Interviewer: What is the target, and where is its site?

Designer: It is EthD, an ethyl tert-butyl ether degradation protein from Sphingomonadaceae. The site combines helices, strands and loops, and the binder is a nanobody. Every structure and outcome here is a computational prediction, with no assay behind it.

Interviewer: The target sequence is: MARYLLLALNGPTSGEGDEETYNEWYRTTHLPDLLALDGIETAERFEVVMSNTQWPYVAAYTIETDDIDTLLQDMTDKPRPFSPTFDRSKSAFILARKLKD

The starting nanobody, numbered sequentially rather than by an antibody scheme, is: QVQLVESGGGLVQAGGSLRLSCAASGFTIKVFNAAWYRQAPGKEREWVAAISASGGSTRYADSVKGRFTISRDNAKNTVYLQMNSLKPEDTAVYYCNVYLDLAGMGKLDYWGQGTQVTVSA

Backbone model:
């Protein structure tokens, strides 16, 4: 088993009410959908309070798996409906493996 | 040093066949969706075929349906384009592209350098 941290950096579209809709969808649909994947142990969301980047929100997932590539393939290959208030044009991710010691 | 390297291009007579390969190094191709594009002289790059990361879904441009087959061998870290019943209008530089959209969290894509396919009348 290896341990990973996946950080998803994203935010809502800029329409009125979009942020509320985006946060509700993320909490009630998106986080549970990802947490149900085999290998994702925890899923938490954070509001950015200080950064030199543009991202207003971070989702943090802890992962423990023998086969990270299969998990990544499942995440890429399977369709998921997204809220139209998720700004897909302004998203980023970091996938990192835990260092030993 | 992520690389995609296309091979298998060349000169072939109309009605002939070629098989293009796209080999990945420095990363695992099985996590990516893959596609082939082509660009003929004086024309814009156009999409030809696509295959999902698992290989479970394929799509083709109308101009190549029934003649071209995209496939992948994830164990060999390679994507293929089988081109049958080739026509002079298939003459182009063919490019391999791989991309992932990690559950909507972000996009990552890579392109190969291209391989020339020339179909003589």
């Amino acid at each position: 088993m290896a341990r990973y941290l996946l950080l998803a950096l994203n935010g809502p579209t800029s329409g009125e009410g979009d942020e509320e809709t985006y946060n509700e969808w993320y909490r009630t649909t998106h986080l549970p959908d990802l947490l149900a994947l085999d290998g994702i142990e925890t899923a938490e969301r954070f509001e950015v309070v200080m950064s030199n980047t543009q991202w207003p929100y971070v989702a943090a997932y802890t992962i423990e798996t023998d086969d990270i590539d299969t998990l990544l393939q499942d995440m890429t290959d399977k369709p998921r409906p997204f809220s139209p208030t998720f700004d897909r044009s302004k998203s980023a991710f970091i996938l990192a493996r835990k260092l030993k010691d | 040093q992520v690389q995609l390297v296309e091979s298998g291009g060349g000169l072939v007579q109309a009605g002939g066949s070629l098989r293009l390969s796209c080999a990945a190094s420095g990363f695992t191709i099985k996590v990516f969706n893959a596609a082939w594009y082509r660009q003929a002289p004086g024309k814009e790059r156009e999409w030809v075929a696509a295959i999902s990361a698992s290989g479970g879904s394929t799509r083709y441009a109308d101009s190549v349906k029934g003649r071209f087959t995209i496939s992948r061998d994830n164990a060999k870290n390679t994507v293929y384009l089988q081109m049958n019943s080739l026509k002079p209008e298939d003459t182009a530089v063919y490019y391999c592209n791989v991309y992932l959209d990690l559950a909507g969290m972000g996009k990552l894509d890579y392109w190969g350098q291209g391989t020339q396919v020339t179909v003589s009348a």

How do they meet?

Designer: In CDR1, Thr28, Lys30 and Val31 lie against target Asp69, while CDR2 hydrogen-bonds to target Asp77. In CDR3, Asp101 forms a salt bridge with target Arg88, and Leu100, Leu102 and Met105 make nonpolar contacts. This is our first template, the best design so far, from which each candidate is made.

Interviewer: What does p.Leu102Phe do in CDR3?

Designer: Predicted binding is reduced. The leucine nestles against target Leu6, Leu72, Met75 and Phe93, whereas the candidate cannot be placed reliably. A rigid ring may suit this patch less well.

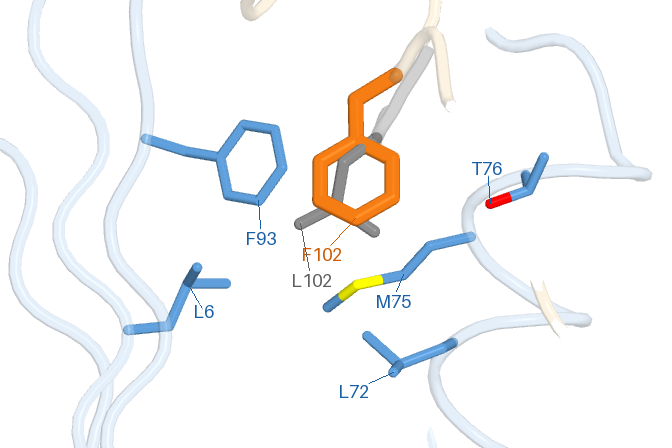
The change p.Leu102Phe, old side chain gray and new orange, with target Leu6, Leu72, Met75 and Phe93 in blue. Here and below, any dashes link polar atoms that lie close in one sampled model; the text follows the consensus of the predictions, so the two can differ.

Interviewer: And p.Asn33Gln/p.Ser52Thr/p.Met105Ala, one in each CDR?

Designer: That is a predicted gain, and it becomes the template. Binder positions 33 and 52 previously only grazed the surface. Now the longer Gln33 hydrogen-bonds to the backbone of target Thr76, and Thr52 rests on target Asp77. Ala105 keeps contact with target Leu6 but gives up methionine's other interactions, while binder Lys30 gains a salt bridge to target Asp69. No single change can take the credit.

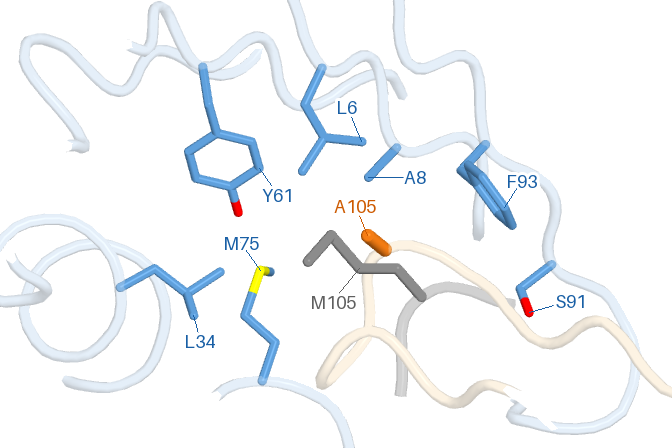
The change p.Met105Ala, with target Leu6, Ala8, Leu34 and Phe93.

Interviewer: What about p.Thr52Gly/p.Asp101Gly/p.Lys107Val?

Designer: It gives a large predicted loss, with no dependable binding geometry. In the template, Thr52 meets target Asp77, Asp101 engages target Thr76 and Arg88, and Lys107 in CDR3 makes little contact. The glycines may both remove useful contacts and loosen the loops.

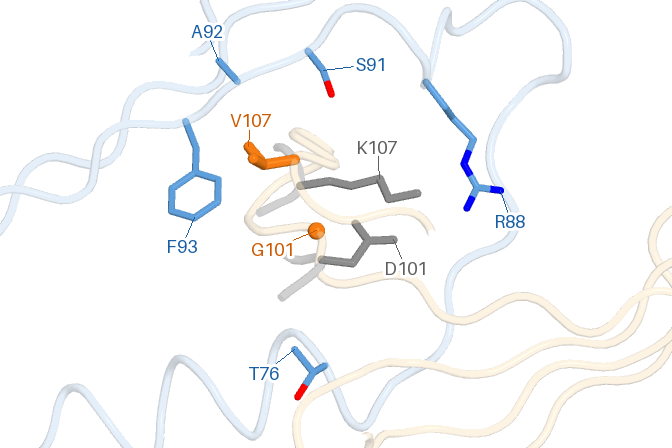
The changes p.Asp101Gly/p.Lys107Val, with target Thr76, Arg88 and Phe93.

Interviewer: How does p.Gly104Asp fare in CDR3?

Designer: Predicted binding is improved, so it is carried forward. Glycine hardly engaged the target. Aspartate fits against target Tyr26, His30, Tyr61 and Phe86, hydrogen-bonding to the tyrosines and histidine, and its backbone bonds to target Asn10. These ring-borne donors plausibly suit a carboxylate.

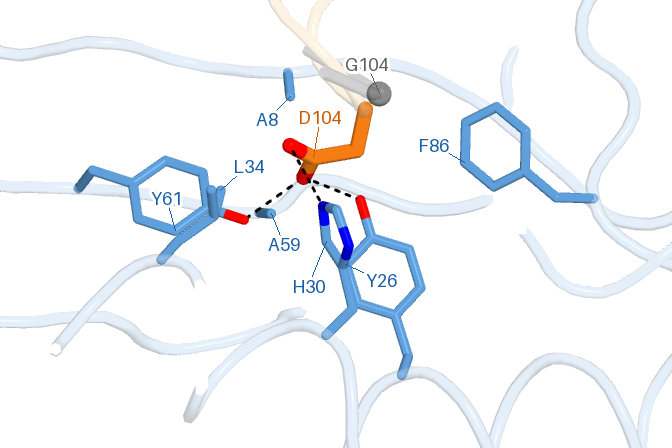
The change p.Gly104Asp, with target Tyr26, His30, Tyr61 and Phe86.

Interviewer: And p.Tyr99Ser/p.Leu100Phe/p.Gly106Asp, in the same loop?

Designer: It is predicted to be strongly deleterious. The original residues only skim the target in this template, and the candidate's placement is uncertain, so contacts do not explain it. The loop's shape might depend on them.

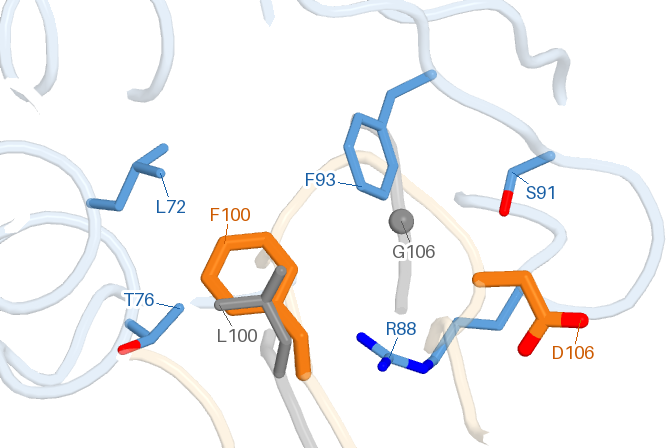
The changes p.Leu100Phe/p.Gly106Asp, with target Leu72, Thr76 and Ser91.

Interviewer: What does p.Ala53Thr do in CDR2?

Designer: Predicted binding is essentially unchanged, and the template stays. Alanine already contacts target Gln73 and Asp77. Threonine adds packing against target Thr76 and Asp77 and a hydrogen bond to the latter, but backbone bonds from binder 53 to target Gln73 and binder Ser54 to target Asp77 disappear. The effects may cancel.

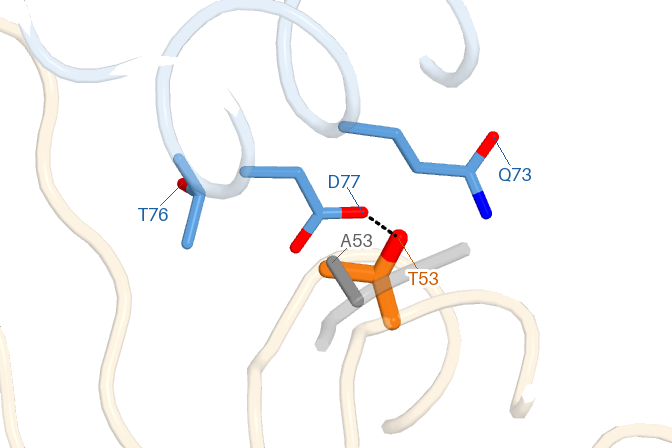
The change p.Ala53Thr, with target Gln73, Thr76 and Asp77.

Interviewer: What about p.Leu102Phe/p.Ala103Arg/p.Lys107Glu in CDR3?

Designer: The result is a large predicted loss. Phe102 keeps leucine's partners, Arg103 reaches the backbone of target Met75 and Lys78, and Glu107 turns a like-charge encounter with target Arg88 into a salt bridge. However, binder Gln33 loses a hydrogen bond to target Asp77, and Ala105 leaves target Leu6. The phenylalanine was unfavorable alone, but these contacts hardly explain so large a drop.

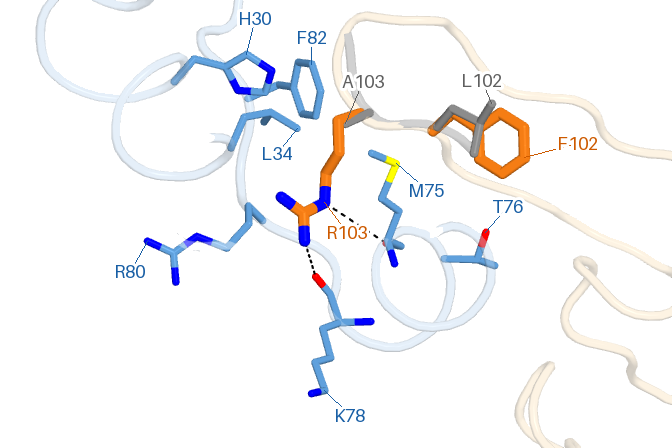
The changes p.Leu102Phe/p.Ala103Arg, with target Met75, Lys78 and Phe82.

Interviewer: And p.Ala53Lys?

Designer: Predicted binding is sharply reduced, and no trustworthy complex emerges. Alanine sits close against target Gln73 and Asp77, so a long lysine may not fit, despite the opposite charge nearby.

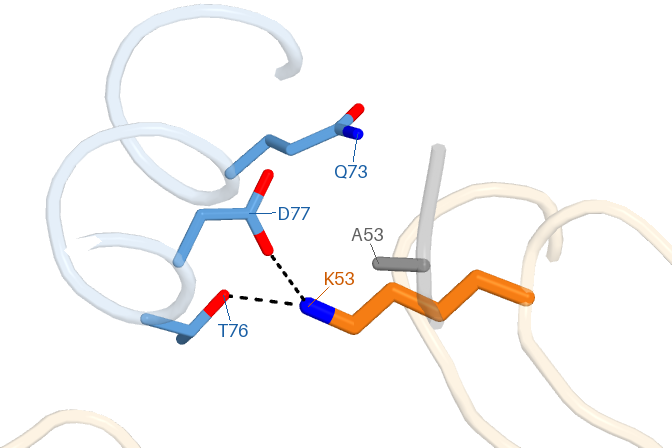
The change p.Ala53Lys, with target Gln73, Thr76 and Asp77.

Interviewer: How does p.Ala53Leu/p.Asp101Ser/p.Ala105Arg fare?

Designer: It is predicted to be highly deleterious, leaving the arrangement unresolved. Serine cannot reproduce the salt bridge to target Arg88, leucine may crowd target Gln73, and arginine brings bulk and charge where alanine meets target Leu6, Ala8 and Phe93. Any of these could contribute.

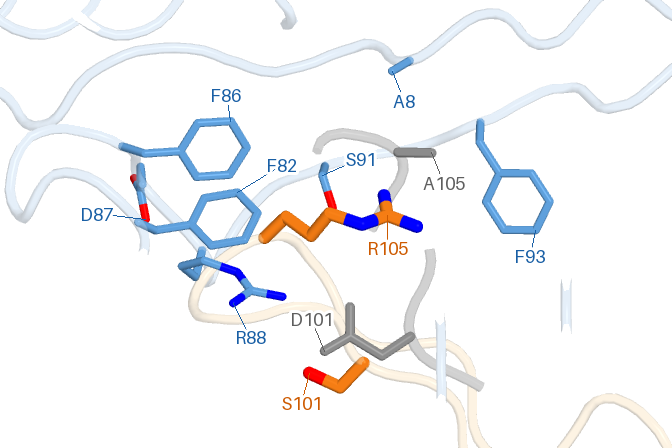
The changes p.Asp101Ser/p.Ala105Arg laid onto the template's pose, with target Ala8, Arg88 and Phe93.

Interviewer: What about p.Val31Gln/p.Thr52Tyr/p.Asp101Glu?

Designer: That brings a large predicted loss, without a reliable model of the new contacts. Each side chain grows at an existing contact: Val31 by target Asp69 and Leu72, Thr52 by target Asp77, and Asp101 by target Thr76 and Arg88. Crowding is one possibility.

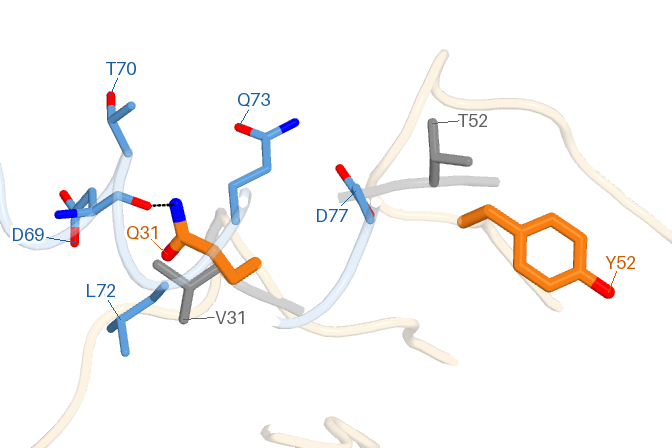
The changes p.Val31Gln/p.Thr52Tyr, with target Asp69, Leu72 and Asp77.

Interviewer: And p.Val31Met?

Designer: Predicted binding is reduced. Methionine touches target Asp69 and Leu72 just as valine does, and binder Asp101 even adds packing against target Thr76, so the contacts offer no clear reason.

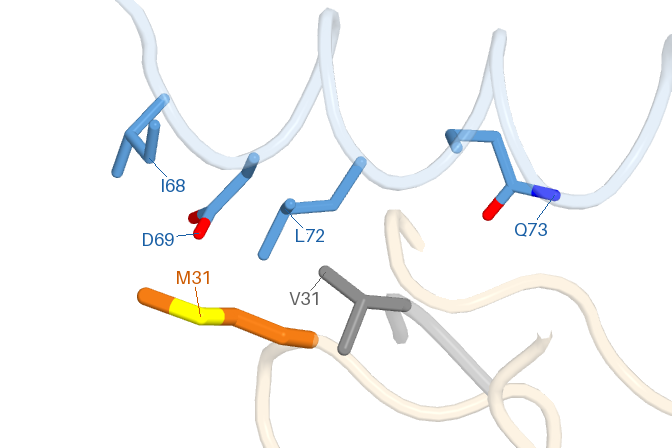
The change p.Val31Met, with target Asp69 and Leu72.

Interviewer: What does p.Thr28Lys/p.Thr52Arg/p.Ala103Met do?

Designer: It is predicted to be deleterious. Lys28 turns a marginal contact with target Asp69 into a salt bridge, Arg52 adds a bond to the backbone of target Asp77, and Met103 reaches beyond alanine to target His30, Leu34, Met75, Arg80 and Phe82. The added contacts leave the loss unexplained.

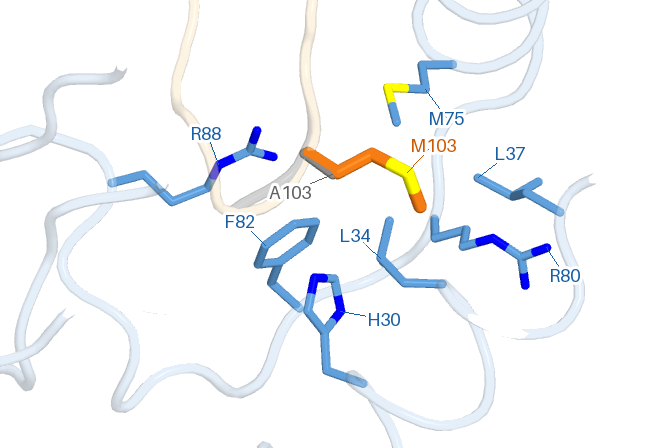
The change p.Ala103Met, with target His30, Leu34, Met75 and Phe82.

Interviewer: How does p.Asp104Tyr fare?

Designer: Predicted binding is greatly reduced, and the nanobody has no convincing placement. Tyrosine is probably too bulky to recreate aspartate's hydrogen bonds with target Tyr26, His30 and Tyr61.

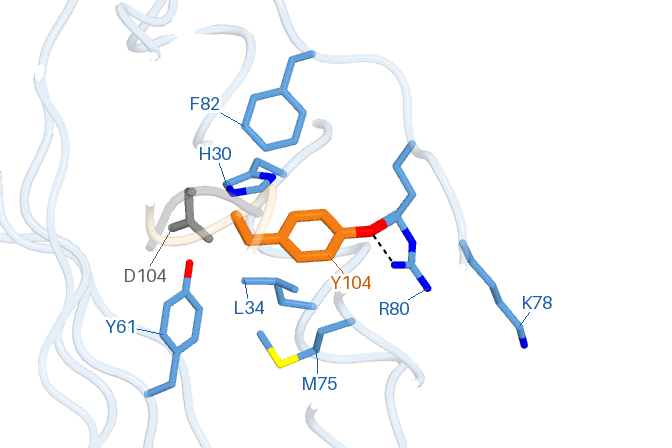
The change p.Asp104Tyr, with target His30, Tyr61 and Phe82.

Interviewer: And p.Ala103Tyr?

Designer: It is predicted to be beneficial and joins the template. Where alanine made scant contact, the ring lies among target His30, Leu34, Met75, Arg80 and Phe82, and the residue hydrogen-bonds to the backbone of target Met75 and Lys78. This pocket seems to suit a large ring with a polar tip.

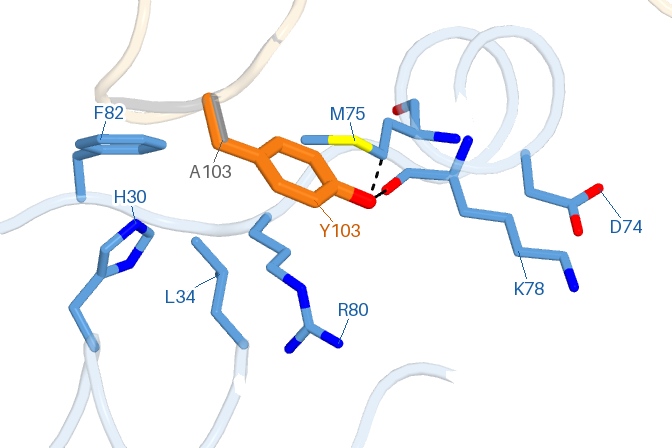
The change p.Ala103Tyr, with target His30, Met75, Lys78 and Phe82.

Interviewer: What about p.Ala53Thr/p.Ser54Thr/p.Lys107Ile?

Designer: A predicted gain makes this the new template. Thr53 adds packing and a hydrogen bond at target Asp77, while Thr54 gives up serine's bonds there. Ile107 makes no lasting contact but removes a positive charge near target Arg88. Since p.Ala53Thr alone was neutral in an earlier template, relieved repulsion is a plausible contributor, though no candidate isolates it.

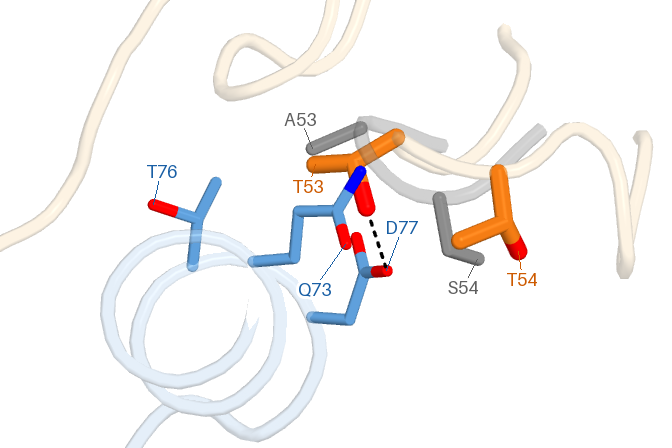
The changes p.Ala53Thr/p.Ser54Thr, with target Gln73, Thr76 and Asp77.

Interviewer: And p.Leu100Met/p.Tyr103Val/p.Asp104Gly?

Designer: It shows a large predicted loss. Met100 stays peripheral, like leucine. Val103 touches target Ala8, Leu34 and Met75 but lacks tyrosine's reach and hydrogen bonds, and Gly104 abandons aspartate's polar network. The latter two changes are the likelier causes.

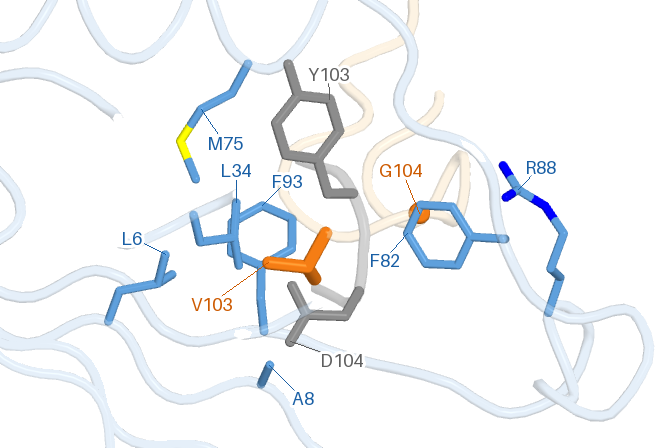
The changes p.Tyr103Val/p.Asp104Gly, with target Ala8, Leu34, Met75 and Phe82.

Interviewer: Which design is best overall?

Designer: The one carrying p.Asn33Gln/p.Ser52Thr/p.Ala53Thr/p.Ser54Thr/p.Ala103Tyr/p.Gly104Asp/p.Met105Ala/p.Lys107Ile. Its predicted binding is greatly improved over the start, with a confidently modelled interface. Its sequence is: QVQLVESGGGLVQAGGSLRLSCAASGFTIKVFQAAWYRQAPGKEREWVAAITTTGGSTRYADSVKGRFTISRDNAKNTVYLQMNSLKPEDTAVYYCNVYLDLYDAGILDYWGQGTQVTVSA

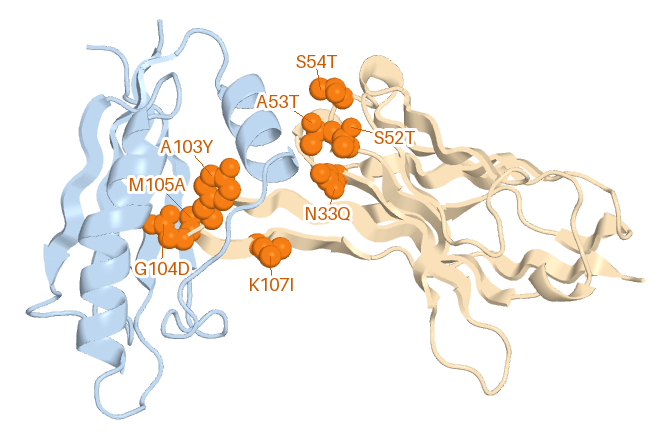
The final complex, target pale blue and binder pale orange, with side chains that differ from the start as orange spheres.

Interviewer: What does this target want from a binder?

Designer: The predictions favor a CDR3 with Asp104 among target Tyr26, His30 and Tyr61, and Tyr103 filling the neighboring pocket while bonding to its backbone. Nonpolar Leu102 and Ala105 flank them against target Phe93, and Asp101 holds target Thr76. In the other loops, they favor Lys30 and Val31 beside target Asp69, with Gln33 and compact Thr52 and Thr53 around target Thr76 and Asp77. An uncharged residue at binder 107 may help.

On the binder, they disfavor Met31, Lys53, Phe102 and Tyr104. Every candidate replacing Asp101 or introducing arginine also fares worse, though always alongside other changes. Extra contacts or salt bridges alone do not ensure a predicted gain.